Student: How does a binder grip a largely helical surface where hydrophobic side chains lie among charged ones?

Tutor: It has to cover the nonpolar patches without stranding polar groups that water would otherwise satisfy. Here the target is the ribonuclease VapC from unclassified Candidatus Bathyarchaeota, possibly a single domain of it, and the binder is a nanobody. All structures and binding effects we discuss are computed, not measured.

Student: These are the sequences, each numbered sequentially rather than by an antibody scheme.

Target: MNQQTMILDSNVLIKLIVNEPNSEKARRRIREVIEENFSLYTIDIALAESLNALWKHVKLHRDLQKREAESAAKDLKELYDSLNVITTRELLDEAVETALTWDITVYDSLYVAAAKKLRATLYTADQKLYNVSKKIVSSELLT

Starting nanobody, our first parent: QVQLQESGGGLVQPGGSLRLSCAASGTTSNSNNMGWYRQAPGKERELVASILVMIDPFYAESVEGRFTISRDNVKNTLYLQMNSLKPEDTAMYYCRDYQRGSWGQGTQVTVSS

A model of the two together, with the target as the first chain:
Amino acid sequence: MNQQTMILDSNVLIKLIVNEPNSEKARRRIREVIEENFSLYTIDIALAESLNALWKHVKLHRDLQKREAESAAKDLKELYDSLNVITTRELLDEAVETALTWDITVYDSLYVAAAKKLRATLYTADQKLYNVSKKIVSSELLT
Amino acid sequence: QVQLQESGGGLVQPGGSLRLSCAASGTTSNSNNMGWYRQAPGKERELVASILVMIDPFYAESVEGRFTISRDNVKNTLYLQMNSLKPEDTAMYYCRDYQRGSWGQGTQVTVSS
């Protein structure tokens, strides 16, 4: 039995819980990979990054009301609890090496490190992260 | 570790109904991403329906409109309501916890006159 693994970054998580450009594509892709028997992972910092994205939707973009953001935060907790999570501590050595070698932030390197450790595909909506990660790990860009 | 226990299978006439249950137990909390699969003799196991967090339920074309997947989060139990059963629905039915990669032992559904 082939067990494949996909790492979801915070940009993908936020698209699953609020409607943004390509949210339907993200939902369709997640259903497809589950049908292909993928295991779904994220990293521990993705929760905080996604919460900050909700805050930006309310305070900066002004396209989400406070009540909607509070509801979305509950949905985010449920989504996060449904994923396997690998911690920054578990990824520390690989993330430091990756960040320094590829000249990217530690935050970005944690996603790459998770994909390396699990021999997984990194699924991201961030073009800048994808451009670097595709050189290192199997990567998929939500477009 | 999560343990999955299916129940509710049996023998039913064509056009009848059954409700399958899958109780999740063990050391973990809720199993939120789950699905029902079935396997007929000599066939490969196939996805019947799935329920995923933040995604509309999915149904295989062969069961769309006849089967309904649902979940009781309080009881940590997955259900499959099967209506208008056909002989082609005869199979061993398995539930799966996607997060943990776990399978139940299965419950037999037989649709025969």

What does p.Met54Phe/p.Ile55Trp do in the nanobody's CDR2?

Tutor: It is predicted to diminish binding greatly. In the parent, Met54 rests against target Ile17 and Asp75, and Ile55 against target Arg27 and Ile30. The mutant has no reliable pose, so its contacts cannot tell us which ring is responsible. The parent stays.

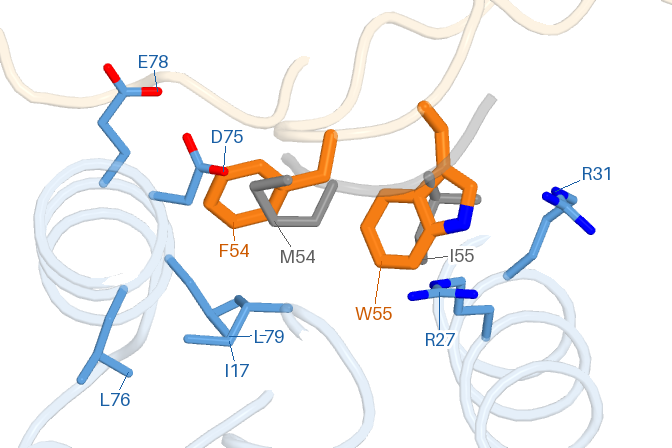
The p.Met54Phe/p.Ile55Trp edits near target Ile17, Arg27 and Asp75, with old side chains in gray, new ones in orange and target residues in blue. Dashes in these pictures mark polar contacts in a single prediction; the description keeps to bonds found in a majority of the models.

Student: What about p.Asn32Arg/p.Leu52Trp, in CDR1 and CDR2?

Tutor: The pair is computed to be unfavorable and is dropped. Asn32 only grazes the target, whereas Arg32 forms a salt bridge with target Glu78. Leu52 lies against target Arg31 and Ile34; tryptophan keeps Ile34 but trades Arg31 for Leu40. An exposed salt bridge may repay little of the cost of shedding water, or the ring may fit poorly. We cannot separate the two.

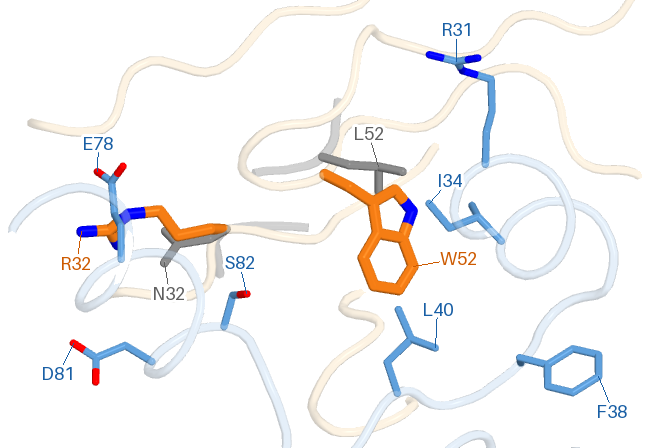
The p.Asn32Arg/p.Leu52Trp edits with target Arg31, Ile34, Leu40 and Glu78.

Student: And p.Phe58Ser in CDR2?

Tutor: This edit is predicted to boost binding, and the mutant becomes the parent. Both phenylalanine and serine touch target Arg31, so the contacts alone don't explain the gain. Perhaps a small hydroxyl suits this charged neighborhood better than a bulky ring.

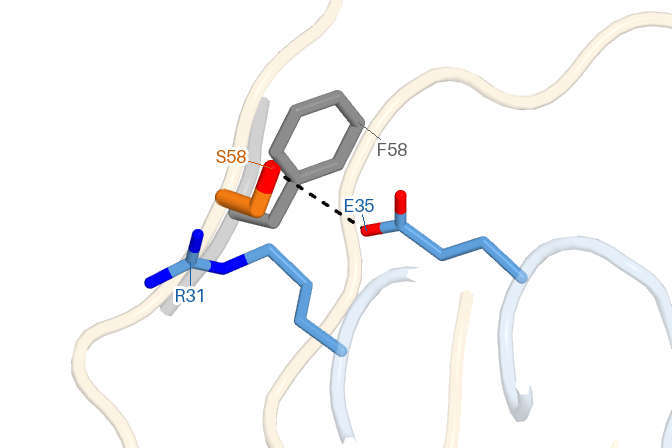
The p.Phe58Ser edit beside target Arg31 and Glu35.

Student: How does p.Ser50Leu fare, also in CDR2?

Tutor: It is computed to be unfavorable, so we keep the parent. Serine's hydrogen bond to target Glu35 gives way to leucine packing on target Ile34, while binder Asn33 picks up a hydrogen bond to target Ser82. In this setting, the new contacts apparently don't make up for depriving the carboxylate of its partner.

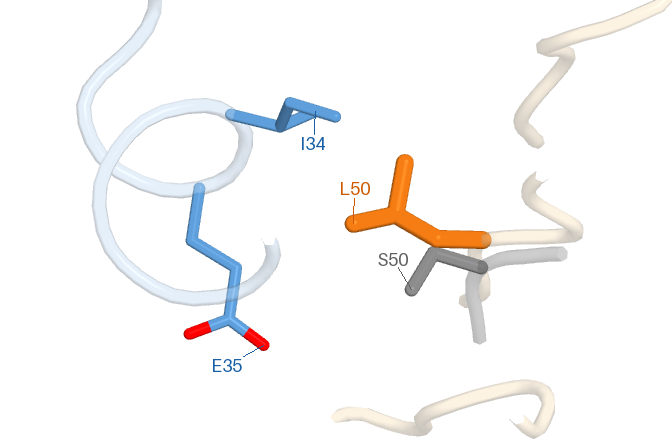
The p.Ser50Leu edit beside target Ile34 and Glu35.

Student: What happens with p.Asn33Gln in CDR1?

Tutor: Binding is predicted to diminish, and the edit is discarded. Asn33 in this parent just brushes target Ile34 and Ser82, while the longer glutamine presses on Ser82. Closer contact need not help, possibly because there is little room for a larger side chain.

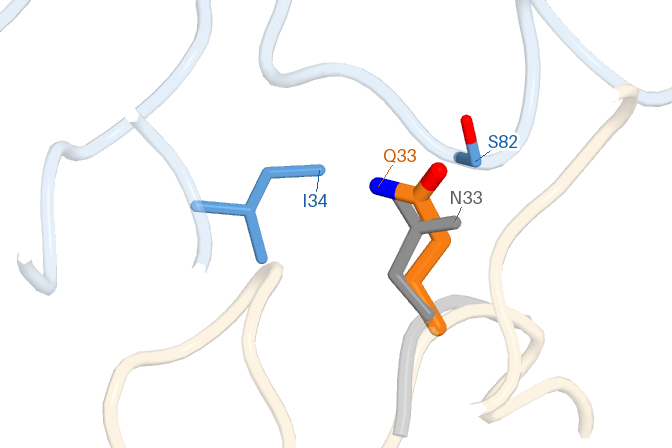
The p.Asn33Gln edit with target Ile34 and Ser82.

Student: What does p.Arg96Tyr/p.Gly101Gln do in CDR3?

Tutor: Together they are predicted to boost binding, and both are carried forward. Tyr96 preserves arginine's hydrogen bond to target Asn37 without the positive charge. Gly101 has no stable contact, but glutamine reaches the backbone of that same Asn37 and hydrogen bonds to it. Securing this target loop from two positions plausibly outweighs the loss of binder Val53's contact with target Ser82.

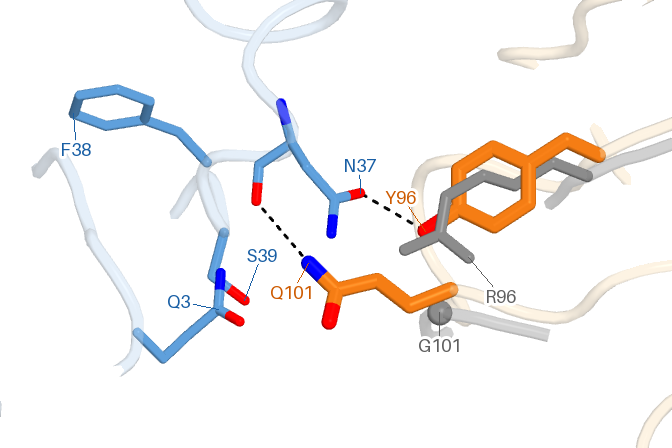
The p.Arg96Tyr/p.Gly101Gln edits around target Asn37, Phe38 and Ser39.

Student: Suppose this parent receives p.Thr28Asn/p.Met54Phe/p.Ile55Trp.

Tutor: That is computed to be strongly unfavorable, and none of it is kept. Position 28, in CDR1, makes no lasting contact either way. Phe54 adds target Glu78 and Leu79 to methionine's partners but loses a backbone hydrogen bond to target Arg27. Trp55 meets target Arg27, Ile30 and Arg31, as isoleucine does. Elsewhere, binder Tyr96 packs against target Asn37, but binder Val53 leaves target Leu79 and binder Arg71 loses its salt bridge to target Glu78. The rings may be displacing their neighbors.

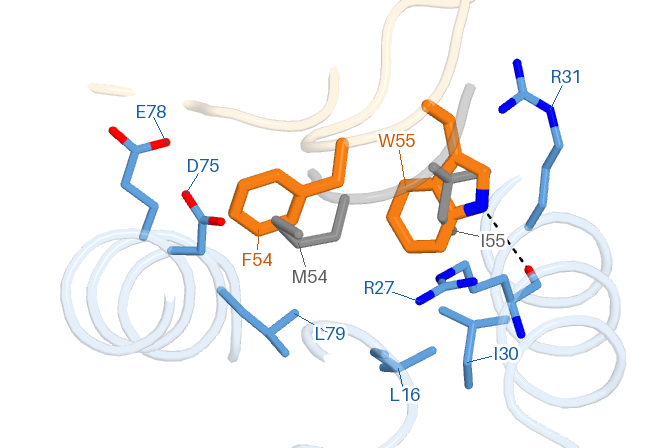
The p.Met54Phe/p.Ile55Trp edits among target Arg27, Ile30, Asp75, Glu78 and Leu79.

Student: And p.Ser50Leu/p.Leu52Ile/p.Tyr98Phe, spanning CDR2 and CDR3?

Tutor: The combination is predicted to boost binding, giving a new parent. Leu50 again gives up the hydrogen bond to target Glu35, but now packs against both Glu35 and Ile34. Ile52 retains target Arg31 and Ile34, and Phe98 stays on Ile34 without tyrosine's hydroxyl. Binder Met54 loses its backbone bond to target Arg27, and binder Ile55 its contact with target Arg31.

A better-fitting hydrophobic cluster around target Ile34 is a reasonable inference. No single edit earns the credit, and since Leu50 alone is computed to be unfavorable in an earlier parent, its value seems to depend on context.

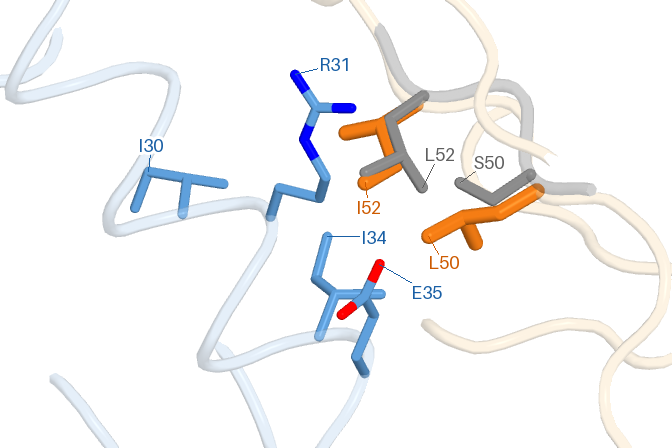
The p.Ser50Leu/p.Leu52Ile edits against target Arg31, Ile34 and Glu35.

Student: What is the outcome for p.Met54Phe/p.Ile55Trp/p.Arg100His?

Tutor: Predicted binding diminishes sharply, so the parent stands. Position 100, in CDR3, has no steady partner before or after. Phe54 exchanges target Ile17 for Leu79, and Trp55 extends to target Leu16. Binder Ser31, Val53 and Ser58 gain contacts, while binder Asn32 loses its hydrogen bond to the backbone of target Glu78. This looks like a shifted fit.

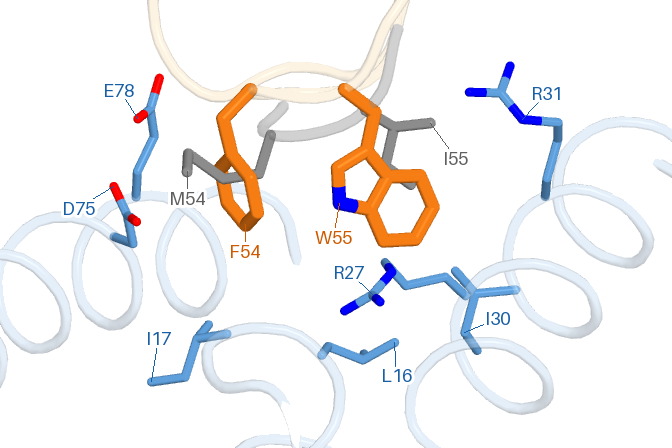
The p.Met54Phe/p.Ile55Trp edits near target Leu16, Ile17, Arg27 and Asp75, with the old binder laid onto the new pose.

Student: What does p.Met54Phe do alone?

Tutor: It is computed to be unfavorable and is not retained. The ring keeps target Ile17 and Asp75 and adds Glu78 and Leu79. Flexible methionine may settle between the hydrophobic and acidic groups more comfortably than a rigid ring can.

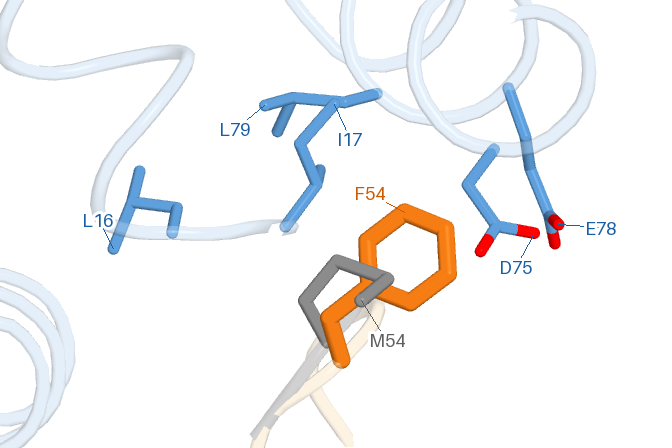
The p.Met54Phe edit with target Ile17, Asp75, Glu78 and Leu79.

Student: How about p.Met54Leu/p.Tyr96Arg/p.Gln101Gly?

Tutor: This mutant is predicted to diminish binding, leaving the parent unchanged. The shorter, branched Leu54 touches target Asp75 and Leu79 but misses Ile17. Arg96 still hydrogen bonds to target Asn37, whereas Gly101 gives up the bond to its backbone. Binder Val53 regains target Ser82. Either loss could matter, so leucine cannot take the blame alone.

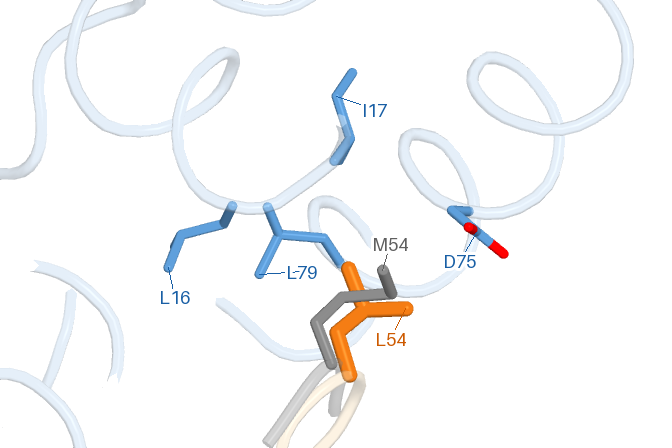
The p.Met54Leu edit with target Ile17, Asp75 and Leu79.

Student: And p.Ile55Trp by itself?

Tutor: It is computed to be highly unfavorable, and Ile55 stays. Tryptophan keeps isoleucine's partners, target Arg27 and Ile30, and adds Leu16. Its large ring probably overfills a spot suited to a compact side chain. This edit could account for much of the predicted damage in the earlier mutants carrying it.

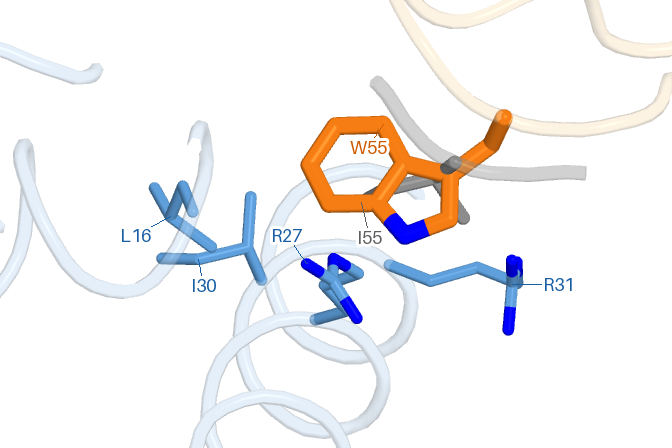
The p.Ile55Trp edit with target Leu16, Arg27 and Ile30.

Student: What comes of p.Asn33Leu/p.Ile55Trp?

Tutor: It is predicted to diminish binding severely and is set aside. Leu33 packs on target Ile34 and Ser82, which asparagine hardly touches, and Trp55 again reaches target Leu16. Target Leu79 swaps binder Val53 for Met54, and binder Ser58 gains a hydrogen bond to target Arg31. Nothing suggests that leucine compensates for the tryptophan.

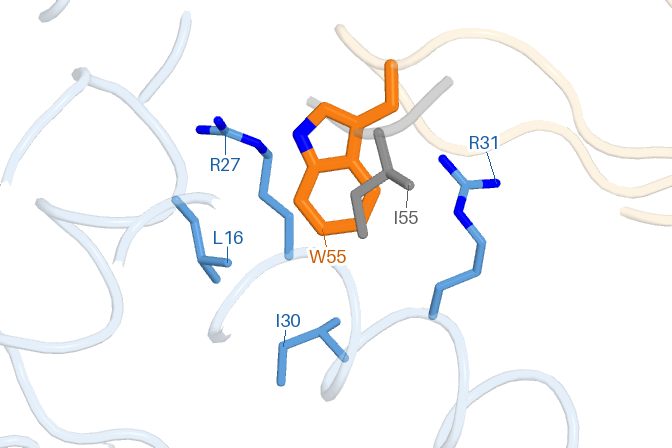
The p.Ile55Trp edit beside target Leu16, Arg27, Ile30 and Arg31.

Student: And p.Asn33Leu on its own?

Tutor: That is also computed to be strongly unfavorable, so Asn33 remains. Leucine turns glancing contacts with target Ile34 and Ser82 into firm ones, which hardly explains such a penalty. Given the glutamine result too, this position may need asparagine's particular combination of short reach and polarity.

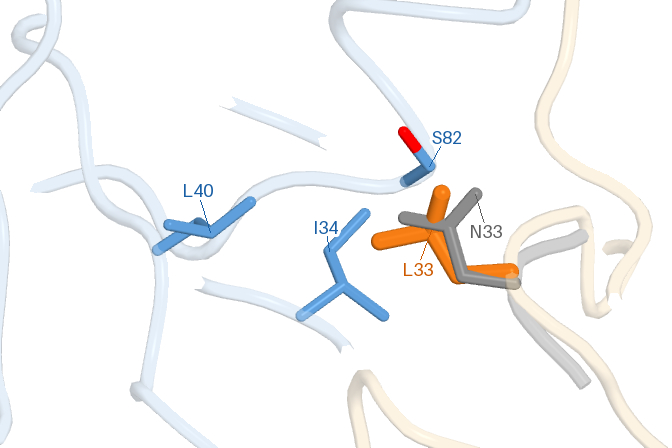
The p.Asn33Leu edit with target Ile34, Leu40 and Ser82.

Student: What does p.Gln101Gly do alone?

Tutor: It is predicted to diminish binding, and the parent is kept. The hydrogen bond to the backbone of target Asn37 disappears, as does binder Asn32's bond to the backbone of target Glu78. New contacts from binder Asn33 and Val53 to target Ser82 apparently fall short of replacing them. This supports a contribution from Gln101 itself.

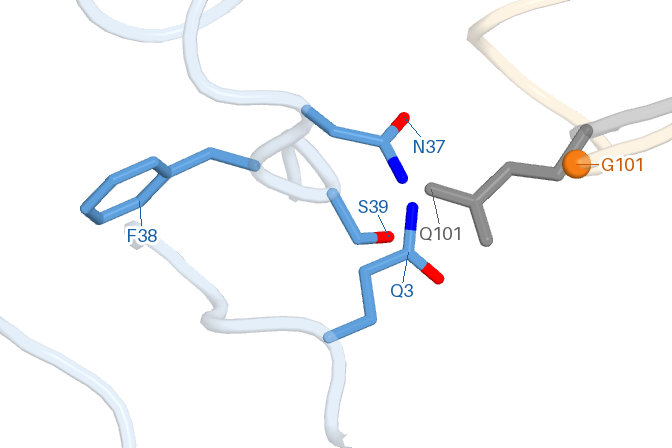
The p.Gln101Gly edit near target Asn37, Phe38 and Ser39.

Student: Which design comes out best overall?

Tutor: The current parent, carrying p.Ser50Leu/p.Leu52Ile/p.Phe58Ser/p.Arg96Tyr/p.Tyr98Phe/p.Gly101Gln. It is predicted to bind far better than the start, although confidence in its modelled interface is only moderate.

Its sequence is: QVQLQESGGGLVQPGGSLRLSCAASGTTSNSNNMGWYRQAPGKERELVALIIVMIDPSYAESVEGRFTISRDNVKNTLYLQMNSLKPEDTAMYYCYDFQRQSWGQGTQVTVSS

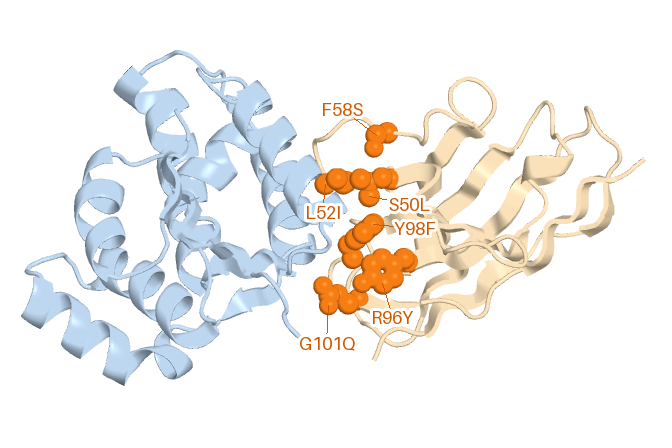
The whole final complex, with the target in pale blue, the binder in pale orange and side chains that differ from the start as orange spheres.

Student: So what does this target want from a binder?

Tutor: The predictions favor a hydrophobic cluster on target Ile34, built from binder Leu50, Ile52 and Phe98 as a set, with framework Leu47 against target Glu35. Beside it, they favor flexible Met54 on target Ile17 and Asp75, and compact Ile55 on target Arg27 and Ile30. Binder Val53 covers target Glu78 and Leu79, and small, polar Ser58 suits the area near target Arg31.

Around this core, the favored design places neutral hydrogen-bonding side chains: binder Tyr96 and Gln101 at target Asn37, Gln99 at the backbone of target Asp81 and Leu83, and Asn32 and Asn73 at target Glu78.

The predictions argue against tryptophan at binder position 55 and leucine at 33 most of all, and also against glutamine at 33, phenylalanine at 54 and glycine at 101. On this surface they favor side chains that fit the available space over ones that merely touch more of it.